The target is a CENP-V/GFA domain-containing protein from Pseudomonadota.

Target sequence: MTLEATCCCKQISITLSDKPEMNSVCNCTNCKQRTGSAFGISTYFKTNAVLEKSGETKIYKFWHKEQDHEQNRHFCTQCGTTLYWTISTMPNLIGVAGGCFSASEIVEPTHTLNNSNKCQWISFPSNWQVQE

Starting minibinder sequence: HKNLSKEERRKKMLELLDELMEENPKGGEAARKVNKEFKEDLEISLKFGGSLKDIAVLGAILVKRVIEVNPKLKELAEKILSEVWELSN

This is the structural model for those sequences.
């Protein structure tokens, strides 16, 4: 099966040939700031699942203090959407912004991360696994 | 032991994941492939200074794959992941 994620203006895209390895909601401050949302959705795939990357991106390299590793975040040069990123300590994985898949292709998360930082007015399904 | 150092927690987490991997090959060729891929990913992560949280992420991926190829291990795998998550905090 094939999944596609796109930025807000659709200038950049990433196409994947397989289901994600892990799909999580992250409540860390950095993911909230990345998305301008109450949480981020981090959908992880093996790098060998990438069929195509299209359009022009720029890289924001930073140390992710809450996850204790370095990330290279690729964002659209036109609209600024961060669409995918790589992680220094897990180079065989690529993270994709889960909200950038079409509604019919969005995979339900199985985990929450940094749950102690969750907005009090949000409730996630009780069957998800929780990391505080 | 709730007062474990970061190094002691890493060792315990790896021991728990090893326990799961020791049971998994009874699920056949697909299960052995899952173990091999996890060991390769873990080795790389540790070389690049992988954190306890990175190990927990890799553990969650292992658990998911083990349940897919060896469903009889679901209860053990979920218990191990819960312990690994807790140690990573």

All structures and binding effects described here are computed, not measured.

## Position 64

The starting design is our first reference. What happens on changing its lysine 64 to tyrosine, in helix 3? The lysine rests against target Glu21.

Prediction: Predicted affinity is higher, and this mutant becomes the reference. Tyr64 meets target Thr110 and His111 and hydrogen-bonds to Gln129. Its ring and hydroxyl probably suit this polar patch.

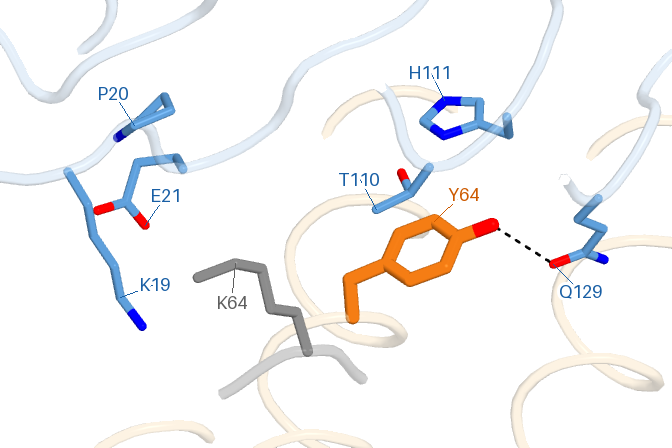
Lysine 64 (old, gray) to tyrosine (new, orange), with target residues in blue, including Glu21, Thr110, His111 and Gln129. The close-ups each come from a single predicted structure, whose polar contacts are dashed; the discussion ignores those that don't recur across predictions.

## Position 57

What about valine 57 to alanine? This helix 3 valine contacts target Met90.

Prediction: The edit raises predicted affinity and is kept. Ala57 still touches Met90, while binder Trp85 gains target His111, Gln129 and Val130. Removing a β-branched side chain may favor the helix.

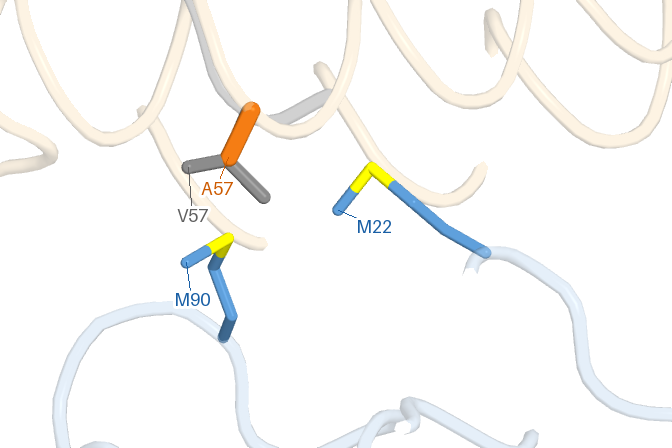
Valine 57 to alanine, with target Met22 and Met90.

## Positions 32 and 78

Does it help to pair arginine 32 to glutamate with glutamate 78 to glutamine? Arg32, in helix 2, has no lasting target contact; Glu78, in helix 4, lies against target Gln129.

Prediction: Predicted affinity is higher, so both edits carry forward. Glu32 makes no lasting contact either, and Gln78 stays against Gln129, hydrogen-bonding through its backbone. Neither edit can be credited alone.

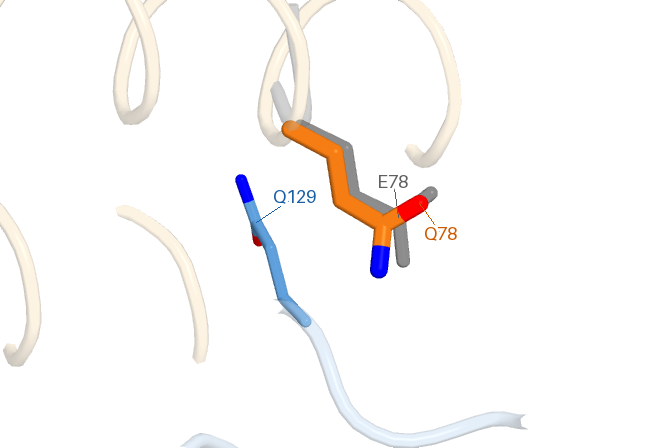
Glutamate 78 to glutamine, with target Gln129.

## Position 61

How does isoleucine 61 to lysine fare? From helix 3, the isoleucine touches target Glu21, Met22 and Leu93.

Prediction: Predicted affinity is much lower, and the reference stays. The mutant cannot be placed reliably on the target. A charge probably fits poorly against the hydrophobic Met22 and Leu93.

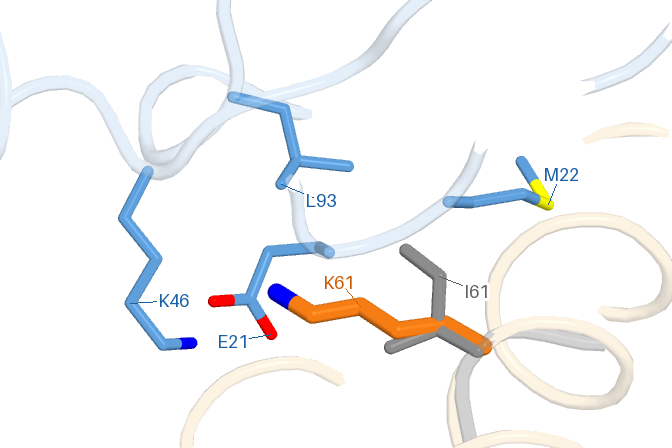
Isoleucine 61 to lysine, overlaid on the reference pose, with target Glu21, Met22 and Leu93.

## Position 54

What follows from aspartate 54 to glutamate? This helix 3 aspartate hydrogen-bonds to target His69 and Thr89 and touches Met90.

Prediction: With much lower predicted affinity, the mutant is dropped. Glu54 keeps those hydrogen bonds but leaves Met90, and binder Ser45 loses its bond to the Thr89 backbone. The extra length may displace neighboring contacts.

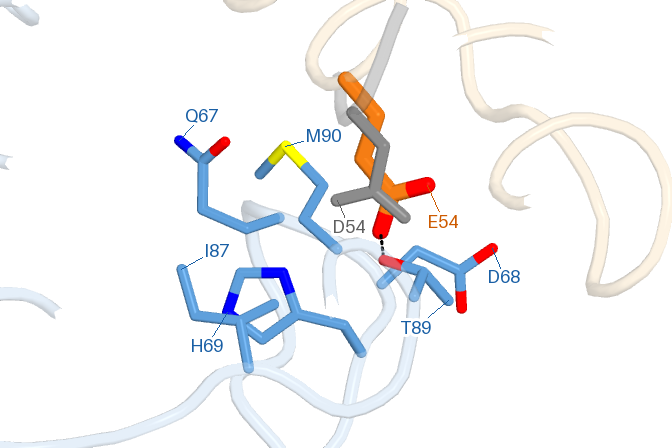
Aspartate 54 to glutamate, with target His69, Thr89 and Met90.

## Position 65

And arginine 65 to tyrosine? The arginine, in helix 3 near target Lys19, forms a salt bridge with Glu21 and hydrogen-bonds to the Pro20 backbone.

Prediction: The reference stands, as predicted affinity is far lower. No dependable binding arrangement emerges, plausibly because neutral tyrosine cannot replace the salt bridge.

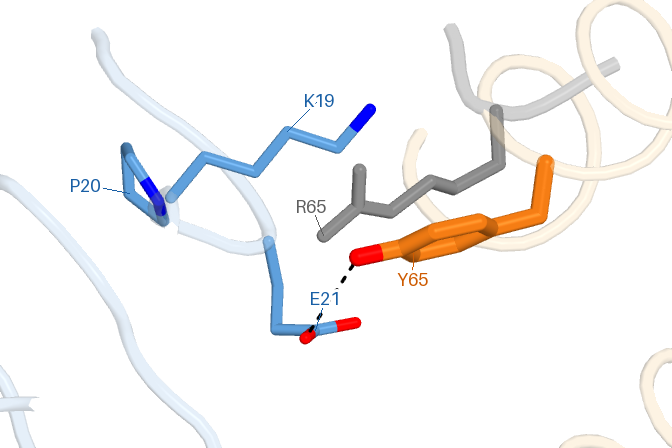
Arginine 65 to tyrosine, with target Lys19, Pro20 and Glu21.

## Position 81

What does leucine 81 to lysine do? This helix 4 leucine only grazes target Gln129.

Prediction: Predicted affinity is much lower, and the edit is discarded. The mutant's placement is uncertain. So slight a contact does not explain the loss; the leucine may support the binder's own fold.

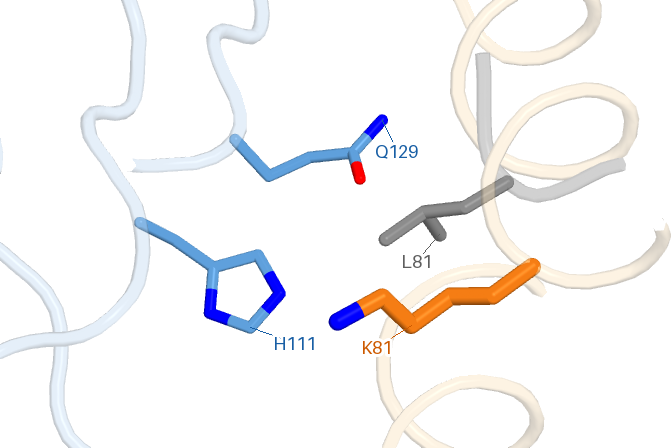
Leucine 81 to lysine, with target His111 and Gln129.

## Position 60

How about alanine 60 to leucine? The alanine, in helix 3, lightly brushes target Met22 and His111.

Prediction: This mutant has far lower predicted affinity and is set aside. Leu60 contacts Met22, His111 and Leu113, but binder Arg65 loses its bond to the target's Pro20 backbone. The added bulk may wedge the surfaces apart.

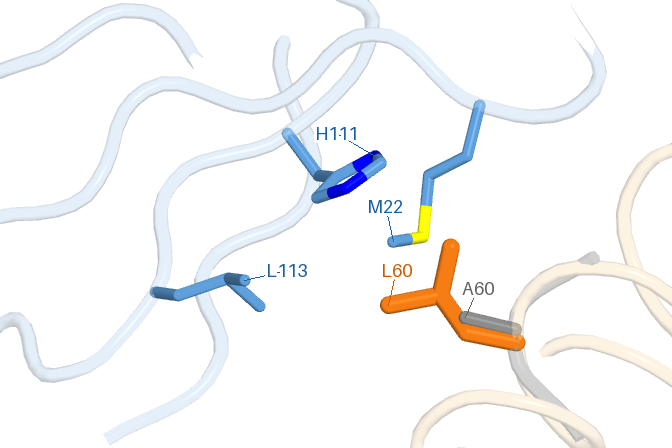
Alanine 60 to leucine, with target Met22, His111 and Leu113.

## Positions 54 and 89

What if aspartate 54 to threonine comes with asparagine 89 to lysine? Asp54 bonds to target His69 and Thr89 and touches Met90; the binder's terminal Asn89 skims target Gln131.

Prediction: Predicted affinity is much lower, and neither edit is kept. Thr54 holds Thr89 but loses His69 and Met90, while Lys89 finds no regular partner. Position 54 is the likelier cause, though the edits are not separated.

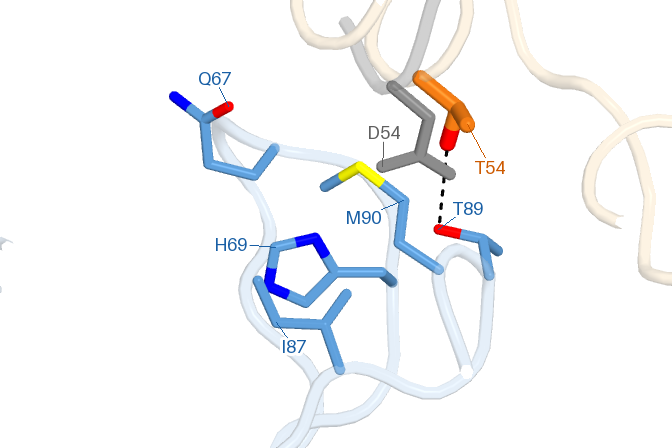
Aspartate 54 to threonine, with target His69, Thr89 and Met90.

## Position 48

What comes of phenylalanine 48 to lysine? The ring, on helix 2, leans against target Pro91.

Prediction: Higher predicted affinity makes this the new reference. Lys48 lies along target Thr89 and Pro91. This loop may simply be a poor setting for a bulky aromatic ring.

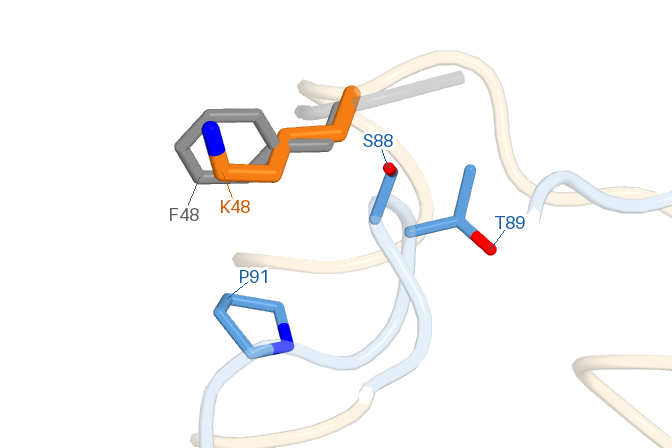
Phenylalanine 48 to lysine, with target Ser88, Thr89 and Pro91.

## Positions 45 and 64

How do serine 45 to alanine and tyrosine 64 to lysine fare together? Ser45, in helix 2, hydrogen-bonds to the target's Thr89 backbone; Tyr64 touches target Thr110 and bonds to Gln129.

Prediction: The pair lowers predicted affinity and is dropped. Ala45 has no hydroxyl for its bond, and Lys64 turns toward target Pro20 and Glu21. The result fits the earlier preference for tyrosine, but either edit could contribute.

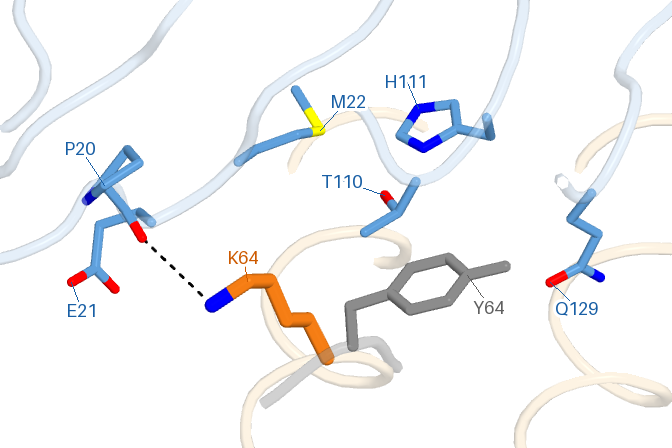
Tyrosine 64 to lysine, with target Pro20, Glu21, Thr110 and Gln129.

## Position 68

What is the effect of glutamate 68 to glutamine? This helix 3 glutamate forms a salt bridge with target Lys19.

Prediction: Predicted affinity is essentially unchanged, and the reference stays. Gln68 has no persistent target contact, suggesting that the bridge adds little.

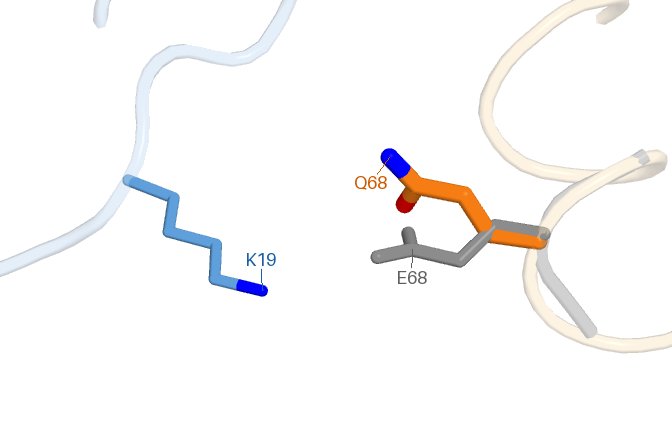
Glutamate 68 to glutamine, with target Lys19.

## Position 54 again

With Lys48 now in the binder, how does aspartate 54 to glutamate fare? The aspartate still engages target His69, Thr89 and Met90.

Prediction: Predicted affinity is lower, so aspartate stays. Glu54 retains the hydrogen bonds, but both it and binder Ala57 lose Met90, and Ser45 again loses Thr89. The longer side chain seems to disturb the fit.

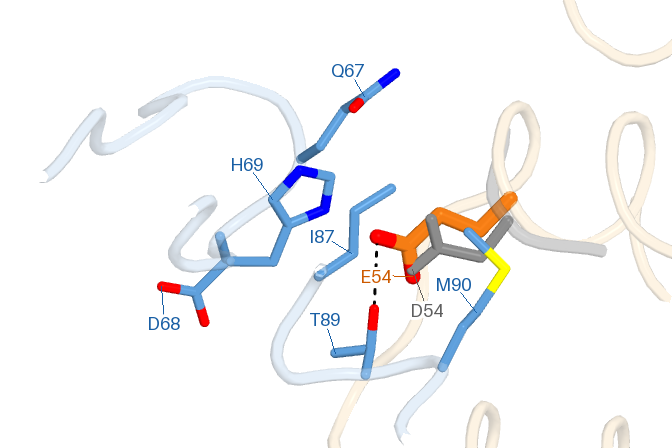
Aspartate 54 to glutamate, with target His69, Thr89 and Met90.

## Position 48 again

What about lysine 48 to alanine? The lysine runs alongside target Thr89 and Pro91.

Prediction: The reference is retained, with predicted affinity about the same. Ala48 touches only Thr89. The earlier gain therefore probably owes more to removing phenylalanine than to adding a charge.

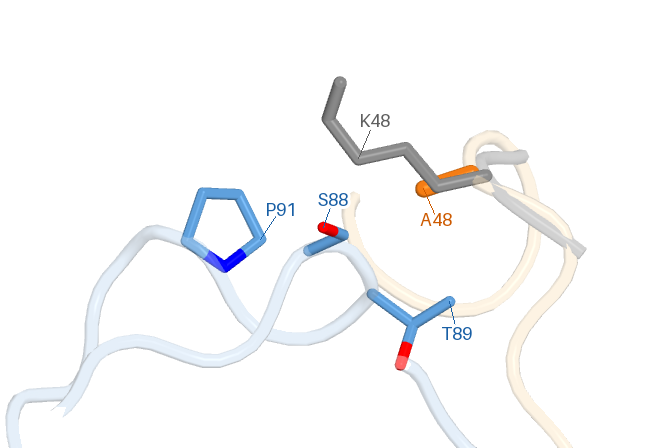
Lysine 48 to alanine, with target Ser88, Thr89 and Pro91.

## Positions 61 and 68

What happens when isoleucine 61 to valine joins glutamate 68 to tyrosine? Ile61 contacts target Glu21, Met22 and Leu93, and Glu68 pairs with target Lys19.

Prediction: Predicted affinity is far lower, and both edits are discarded. Val61 reaches only Met22, and Tyr68 has no stable partner. Since the Lys19 bridge appears dispensable, the shorter valine is the main suspect, though tyrosine may contribute.

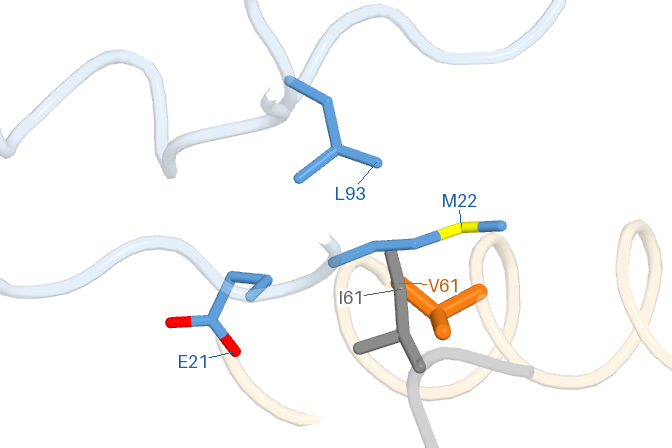
Isoleucine 61 to valine, with target Glu21, Met22 and Leu93.

## Position 68 again

How does glutamate 68 to serine compare? The glutamate's partner is still target Lys19.

Prediction: There is no clear change in predicted affinity or any change of reference. Ser68 makes no lasting target contact, again implying that the bridge is optional.

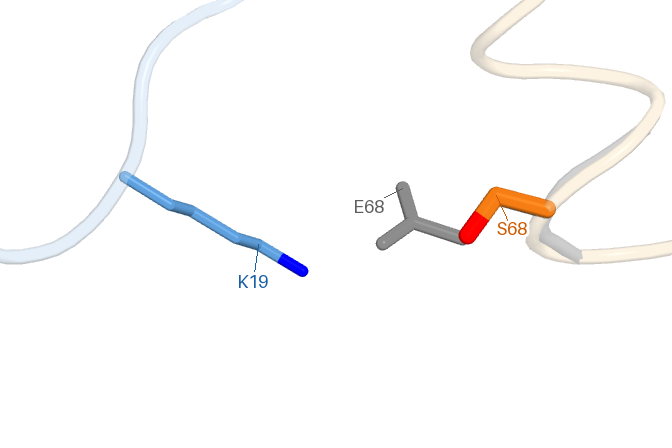
Glutamate 68 to serine, with target Lys19.

## Position 57 again

What does alanine 57 to lysine do? The alanine sits against target Met90.

Prediction: Predicted affinity holds level, and alanine is kept. Lys57 touches target Tyr44, Ile87 and Met90, while binder Trp85 loses target His111 and Gln129. There appears to be room here, so valine's drawback is more likely branching than size.

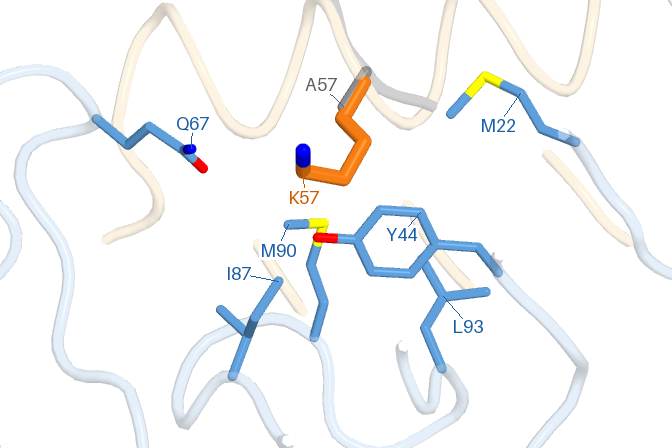
Alanine 57 to lysine, with target Tyr44, Ile87 and Met90.

## What this target wants

The best design carries Glu32, Lys48, Ala57, Tyr64 and Gln78. Its modelled interface is confident, and its predicted affinity is much higher than the starting design's.

Final sequence: HKNLSKEERRKKMLELLDELMEENPKGGEAAEKVNKEFKEDLEISLKKGGSLKDIAALGAILVYRVIEVNPKLKELAQKILSEVWELSN

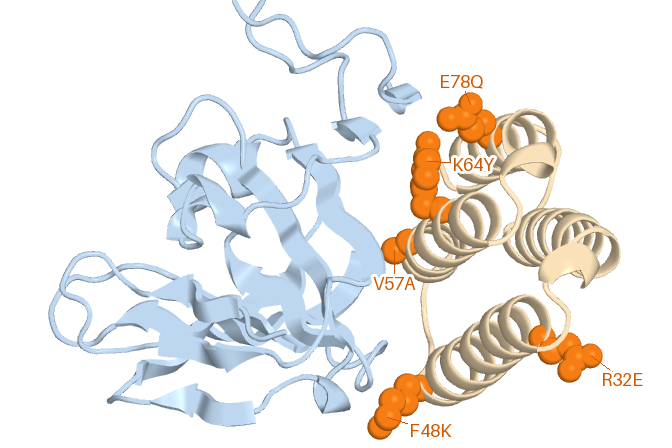
The final complex, with the target pale blue, the binder pale orange and changed side chains as orange spheres.

The predictions favor an interface centered on binder helix 3. It uses a short aspartate at 54 for target His69 and Thr89, a hydrophobic isoleucine at 61 for Met22 and Leu93, a tyrosine at 64 for Thr110 and Gln129, and a positive arginine at 65 for Glu21. They also favor a small residue at 60 and leucine at 81. Binder Asp41 and Trp85 contact target Asn92 and the His111–Gln131 strands, respectively, but neither is tested by an edit.

There is more freedom elsewhere: alanine or lysine serves at 48 and 57, and glutamate, glutamine or serine at 68. The predictions argue against phenylalanine at 48, a longer acid at 54, valine at 57, bulk at 60, lysine at 61 or 81, and tyrosine at 65.